This site on the endoribonuclease YbeY asks a binder to cover exposed nonpolar side chains while accommodating the acidic residues and backbone polar groups that lie among them. The binder is an antibody Fv. All structures and outcomes below are computed predictions, and none has been tested experimentally.

Target sequence: MEITVNNVQQKVELSFDYEELIKKCVEEVCRREKVPDNCKVGITLMDDEGIRLLNRDFRGIDDPTDVLSFSAMERVEEEPEIFYQNDDEGPLVLGDIVISVETAARQAEEYGHTMERELSFLVVHGMLHLLGYDHEDEISEQKMFSLQRDILNHLGILR

Starting design: VH: QITLKESGPTLVKPTQTLTLTCTFSGFSASTSIYVISWIRQPPGKALEWLASIWYEGFKNNNPSLKSRLTVTKDTSKNQVVLTMTNMDPVDTATYYCARSPGLGLLGGAFDVWGQGTLVTVSS VL: DIQMTQSPSSLSTSVGDRVTITCRASQGISSRLAWYQQKPGKAPKLLIYAADNLQSGVASRFSGSGSGTDFTFTISSLQPEDVATYFCQQKNQLPYTFGQGTKLEIK

This is the structural model for those sequences.
Amino acid sequence: MEITVNNVQQKVELSFDYEELIKKCVEEVCRREKVPDNCKVGITLMDDEGIRLLNRDFRGIDDPTDVLSFSAMERVEEEPEIFYQNDDEGPLVLGDIVISVETAARQAEEYGHTMERELSFLVVHGMLHLLGYDHEDEISEQKMFSLQRDILNHLGILR
Amino acid sequence: QITLKESGPTLVKPTQTLTLTCTFSGFSASTSIYVISWIRQPPGKALEWLASIWYEGFKNNNPSLKSRLTVTKDTSKNQVVLTMTNMDPVDTATYYCARSPGLGLLGGAFDVWGQGTLVTVSS
Amino acid sequence: DIQMTQSPSSLSTSVGDRVTITCRASQGISSRLAWYQQKPGKAPKLLIYAADNLQSGVASRFSGSGSGTDFTFTISSLQPEDVATYFCQQKNQLPYTFGQGTKLEIK
Repeated sequence: MEITVNNVQQKVELSFDYEELIKKCVEEVCRREKVPDNCKVGITLMDDEGIRLLNRDFRGIDDPTDVLSFSAMERVEEEPEIFYQNDDEGPLVLGDIVISVETAARQAEEYGHTMERELSFLVVHGMLHLLGYDHEDEISEQKMFSLQRDILNHLGILR
Repeated sequence: QITLKESGPTLVKPTQTLTLTCTFSGFSASTSIYVISWIRQPPGKALEWLASIWYEGFKNNNPSLKSRLTVTKDTSKNQVVLTMTNMDPVDTATYYCARSPGLGLLGGAFDVWGQGTLVTVSS
Repeated sequence: DIQMTQSPSSLSTSVGDRVTITCRASQGISSRLAWYQQKPGKAPKLLIYAADNLQSGVASRFSGSGSGTDFTFTISSLQPEDVATYFCQQKNQLPYTFGQGTKLEIK
């Protein structure tokens, strides 16, 4: 599993080893969901403005959000195409997760969580979306959130 | 083939404003996720990242120069423009524009560069 | 800002020799490092990304290794066309920062 973390924001200082934390979350999701070991995923940390512009252009919603997922395995006709440079002989690219650390920081404070807990939740949430989970109805929502809770508990990342 | 080319003045007087244009081809500003960055190299010194602009319009500036830098884009012309105010002789450098993919494994690495343009700041 | 320190600042060696250049980051950057080649009067060229991934179209004699703070760039058998200055760059966080470079010459 090849995990790339890009921090392209300058608004929130992350005073912990966020890359190691993100890798643990991704690895646990992949272990639980039986994702092949030769996969690639990208995680990009942005501020609210950065993610707002992506949300506007790819989802039609001109507001910040906490997390966006861009699946390489699933194509939406209205989205601009994201170019992945690996050939057919290379590792399987799952896609990219984009997180607003500004939104994560506000949510951590609002919910009484650590920043580590909030970031972990968003990474797991984004990973499940890349793997085809959704929460557009009550049944799929309950299934997805139950799985997220189970993964975070297994990692010992407490409320 | 993806290409980038810098254009603008080669001589600027102290206190003047520098405006440089990066023109690119082989990909479209409106159909691909990419980041165009401005990077300078003073003679005999390390490269210094100045600013970036994303396909979506998201911008970043080097904090040490933030008040002096403006980066904008014109997607219809495949151009990115850097404006740098209050030029000083220490700003004498070769100025490059460079591309990186916006997302993915190569994000933050500059995989295509312009040839660069030397800007001399002298009275 | 993350400071990138390269060693050596210059190197003179023979065709066919193994070349090793090091880069040290002032704080942990995981594997988020790129290596560039710059020939006199030319723009940099990306050789290695994410510490050890060879860019498409780059000769296999070039390689990279390392993680955390200490990174190594290697040319397994120096060729005449490899005369250049080599730079590392961290892509862990903004501002992106570059090493001072290593000037490589042939005796």

Numbering is sequential along each chain. Binder residues are marked heavy or light, and all others belong to the target. Each variant is built from and compared with the reference, the best design so far.

After heavy L103Y, the predicted affinity for the target is lower. In CDR-H3, heavy Leu103 rests against the strand residues Thr44, Phe70, Asp96 and Val98. The variant cannot be placed reliably, so its contacts are unknown, but a rigid phenol may be too large for this patch.

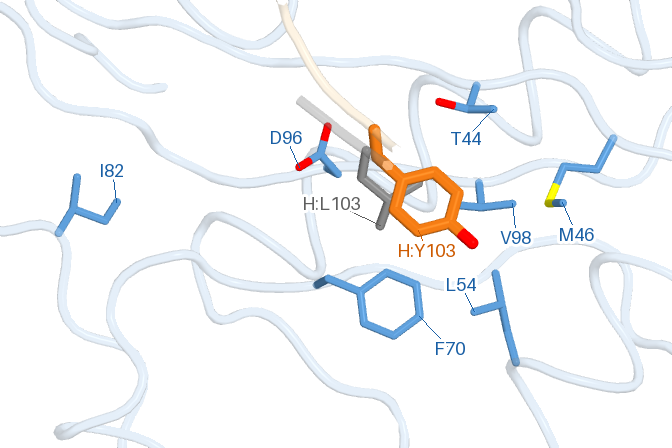
Heavy L103Y, with the old side chain in gray, the new one in orange and target residues, including Thr44, Phe70, Asp96 and Val98, in blue. Dashes in these pictures mark polar contacts in a single prediction; the text goes by what most predictions agree on, which may be fewer bonds.

In this binder, light Y96R reduces predicted binding. Light Tyr96, in CDR-L3, only grazes Val8, and the variant has no dependable binding geometry. So small a contact does not explain the loss.

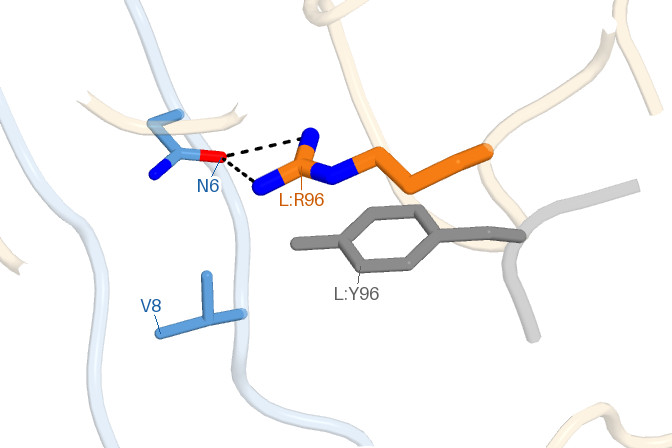
Light Y96R with target Asn6 and Val8.

If heavy N60W/light N92R is introduced, binding is expected to weaken. Heavy Asn60, in CDR-H2, hydrogen-bonds to the Val8 backbone, while light Asn92, in CDR-L3, brushes Asn7 and Tyr18. Bulkier residues may disturb these contacts, but the new arrangement is uncertain and the two effects cannot be separated.

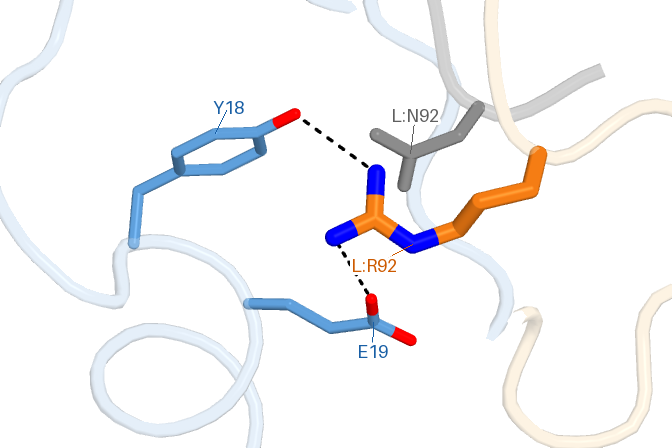
Light N92R with target Tyr18 and Glu19.

Heavy F58M is predicted to underperform the reference. In CDR-H2, heavy Phe58 lies against Met46, Asp47 and Gly50. The methionine's placement is unresolved, though a flexible chain plausibly covers this surface less well than a flat ring.

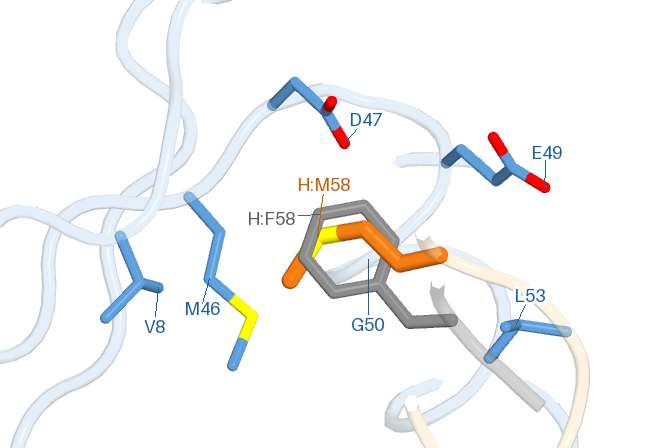
Heavy F58M with target residues including Met46, Asp47 and Gly50.

After heavy E56N, the predicted affinity is far higher, and this variant replaces the starting design as the reference. Heavy Glu56, in CDR-H2, contacts the helical residues Leu53, Leu54 and Asp57 and makes a backbone hydrogen bond to Arg56, but its carboxylate sits close to that of Asp57. The neutral asparagine keeps only the Leu53 contact. Neighboring heavy Tyr55 now meets Leu54 and hydrogen-bonds to Asp57, and heavy Ile33 pairs backbone to backbone with Glu81. Relief of charge repulsion is the likely source of the gain.

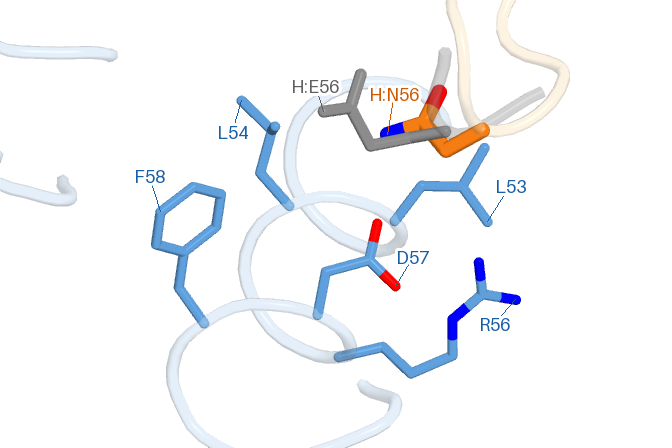
Heavy E56N with target Leu53, Leu54, Arg56, Asp57 and Phe58.

In this binder, heavy W54V sharply reduces modelled binding. Heavy Trp54, in CDR-H2, spans Val8 and Met46, whereas valine scarcely reaches Met46. The binder shifts, and heavy Thr31 and heavy Ile33 lose their backbone hydrogen bonds with Glu81. A new bond from heavy Gly104 to Thr4 apparently cannot make up for the missing indole.

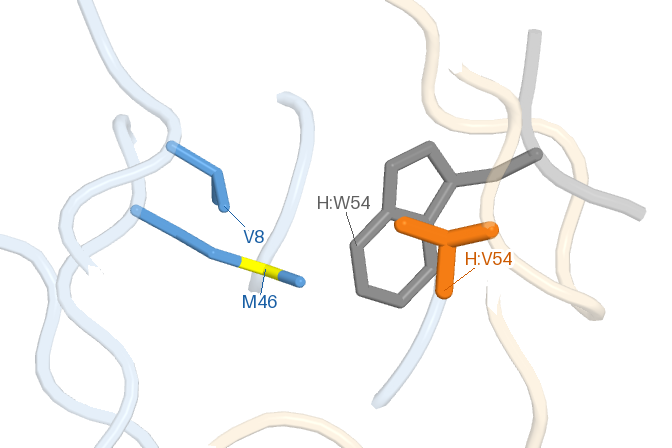
Heavy W54V with target Val8 and Met46.

If heavy W54L/F58I is introduced, binding is expected to weaken greatly. The two original rings share Met46, with heavy Trp54 also covering Val8 and heavy Phe58 covering Asp47, Glu49 and Gly50. No trustworthy arrangement emerges for the variant, but the smaller aliphatic pair probably leaves this surface poorly covered.

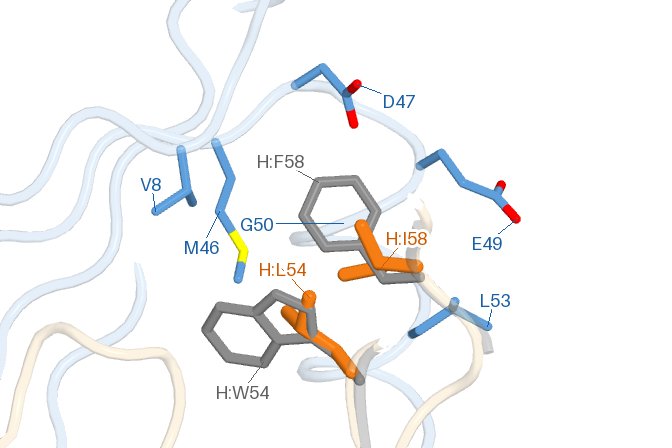
Heavy W54L/F58I laid onto the reference's pose, with target residues including Val8, Met46, Asp47 and Gly50.

Heavy G57Y falls short of the reference in predicted binding. Heavy Gly57, in CDR-H2, has marginal contact with Leu53, and the tyrosine finds no consistent partner. The contacts offer little explanation, although the loop may need glycine's backbone freedom.

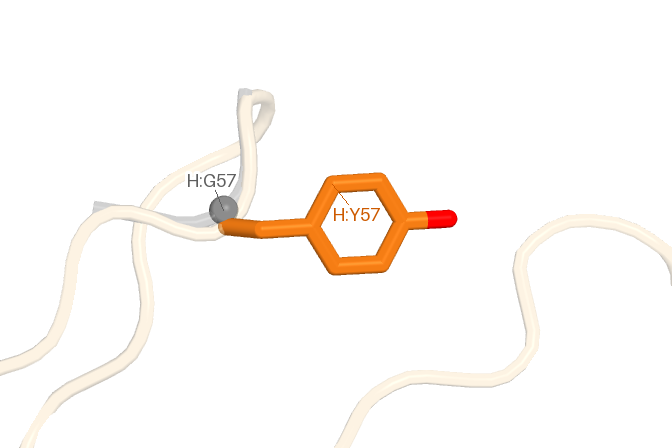
Heavy G57Y, with no target residue near enough to be drawn.

After heavy Y55V/F58Y, the predicted affinity is higher, and both mutations enter the reference. Heavy Val55 gives up the tyrosine's contacts with Leu54, Asp57 and Pro80. Heavy Tyr58 preserves the phenylalanine's packing and adds a hydrogen bond to Asp47. As the binder moves, CDR-H1 trades its backbone bonds with Glu81 for one with Phe83, and CDR-H3 gains backbone bonds to Asn6 and Thr4 while leaving Lys40. The added hydroxyl suits an acidic neighbor, but neither mutation can be credited alone.

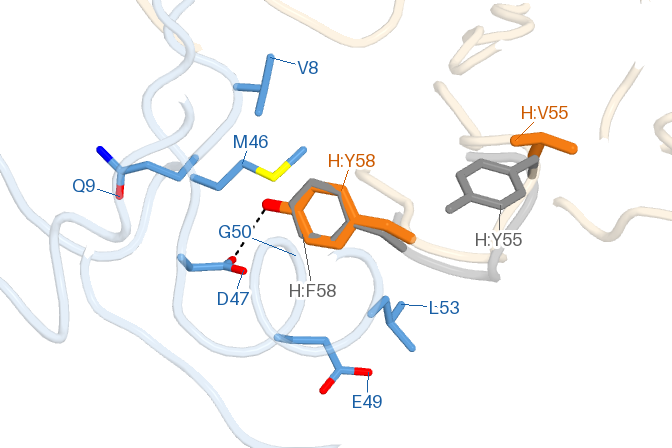
Heavy Y55V/F58Y with target residues including Met46, Asp47, Glu49 and Gly50.

In this binder, light R32S boosts predicted binding and is carried forward. Light Arg32, in CDR-L1, hydrogen-bonds to Tyr18 and forms a salt bridge with Glu19. Serine instead hydrogen-bonds to Glu19, which loses its bonds to light Ser30 and light Ser31. Meanwhile, light Asn92 gains packing and a hydrogen bond with Tyr18, and light Leu94 gains contact with Val8. The shorter side chain may let CDR-L3 settle closer, outweighing the lost salt bridge.

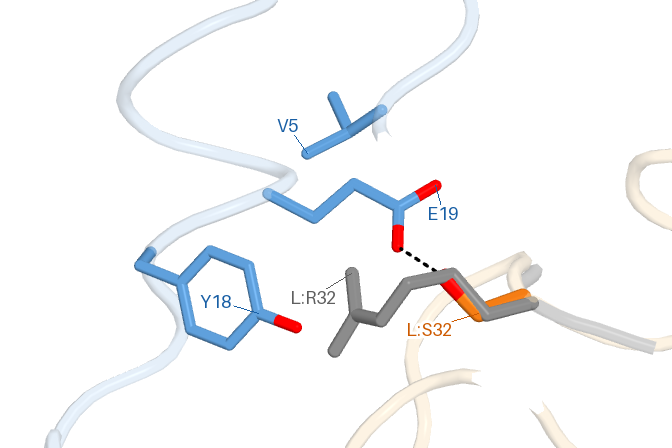
Light R32S with target Val5, Tyr18 and Glu19.

If heavy G102M/L105Y is introduced into CDR-H3, binding is expected to weaken. Heavy Gly102 skims Asn6, Thr44 and Met46, whereas methionine reaches Leu54. Heavy Leu105 contacts Tyr84 and Val93, while its replacement meets Lys40, Val41 and Val93 and makes backbone hydrogen bonds to Thr4 and Asp96. The binder repositions, gaining CDR-L1 bonds to Ile3 and Val5 but losing those from heavy Asn60 to Gln10 and heavy Leu103 to Asn6. The combined bulk may displace better contacts than it creates.

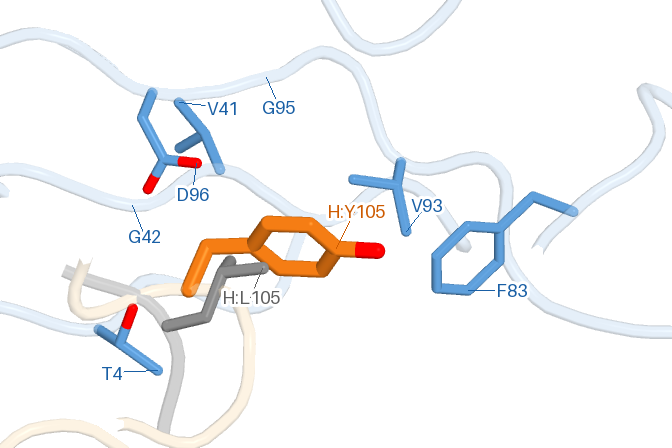
Heavy L105Y with target residues including Thr4, Val41, Val93 and Asp96.

Heavy Y58A/light N92G is computed to underperform the reference. Heavy Ala58 loses the ring's packing and its bond to Asp47, and only grazes Leu53. Light Gly92 retains a backbone bond with Asn7 but no longer engages Tyr18. The binder also shifts, breaking hydrogen bonds to Thr4, Asn6 and Gln10. Either truncation could account for the decline.

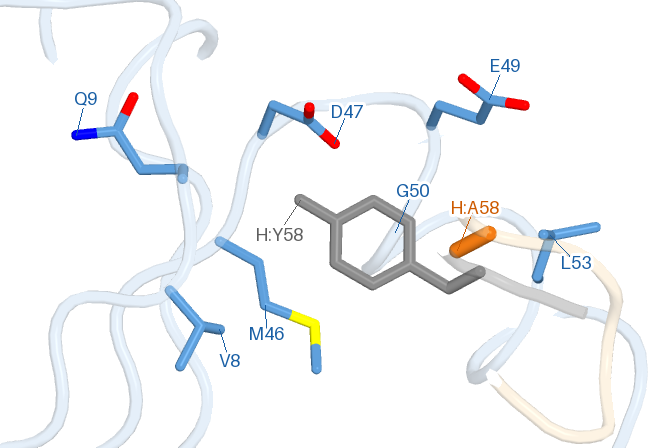
Heavy Y58A with target residues including Met46, Asp47, Gly50 and Leu53.

After heavy W54L, the predicted affinity is far lower. The tryptophan's packing against Val8 and Met46 gives way to a faint contact with target Leu54, and heavy Leu105 leaves Val93. Together with the valine result, this suggests that the position needs the breadth of the indole as well as its hydrophobicity.

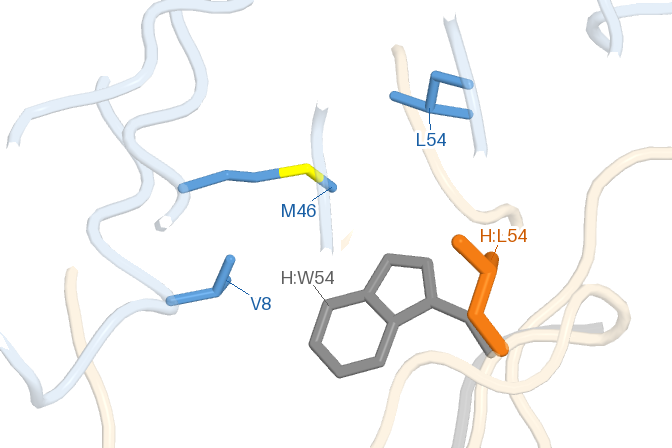
Heavy W54L with target Val8, Met46 and Leu54.

In this binder, heavy L103I does not appreciably alter predicted binding, and the reference keeps leucine. Isoleucine still contacts Phe70 and Val98, exchanges Asp96 for Thr44 and lacks the backbone bond to Asn6. In the shifted complex, heavy Trp54 loses Val8, while heavy Leu105 gains Thr4 and heavy Leu106 gains Gln85. The gains and losses appear to balance.

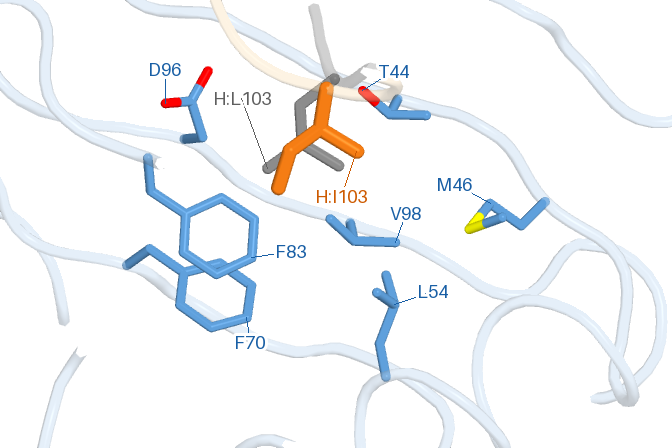
Heavy L103I with target residues including Thr44, Phe70, Asp96 and Val98.

The best design overall carries heavy Y55V/E56N/F58Y and light R32S. Its interface is modelled with confidence, and its predicted binding is far better than that of the starting design.

Final design: VH: QITLKESGPTLVKPTQTLTLTCTFSGFSASTSIYVISWIRQPPGKALEWLASIWVNGYKNNNPSLKSRLTVTKDTSKNQVVLTMTNMDPVDTATYYCARSPGLGLLGGAFDVWGQGTLVTVSS VL: DIQMTQSPSSLSTSVGDRVTITCRASQGISSSLAWYQQKPGKAPKLLIYAADNLQSGVASRFSGSGSGTDFTFTISSLQPEDVATYFCQQKNQLPYTFGQGTKLEIK

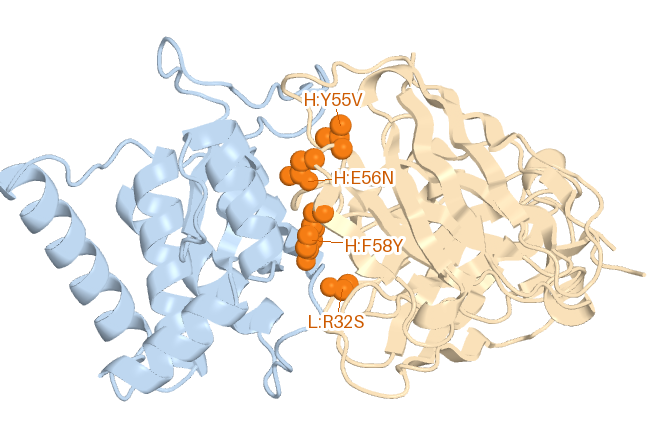
The whole final complex, with the target in pale blue, the binder in pale orange and side chains that differ from the start as orange spheres.

The predictions favor an aromatic pair around Met46: tryptophan at heavy 54, which also covers Val8, and a ring at heavy 58, where tyrosine can bond to Asp47. They also favor neutral asparagine at heavy 56, leucine or isoleucine at heavy 103 against Phe70 and Val98, and a small, polar serine at light 32 beside Glu19. Heavy Asn60, light Asn92, light Tyr96 and the CDR-H3 backbone supply the surrounding hydrogen bonds.

The features most clearly disfavored are a negative charge near Asp57 and smaller aliphatic residues at heavy 54. Predicted binding also suffers with methionine at heavy 58, tyrosine at heavy 57 or heavy 103, arginine at light 96, and the joint enlargement of heavy 102 and heavy 105.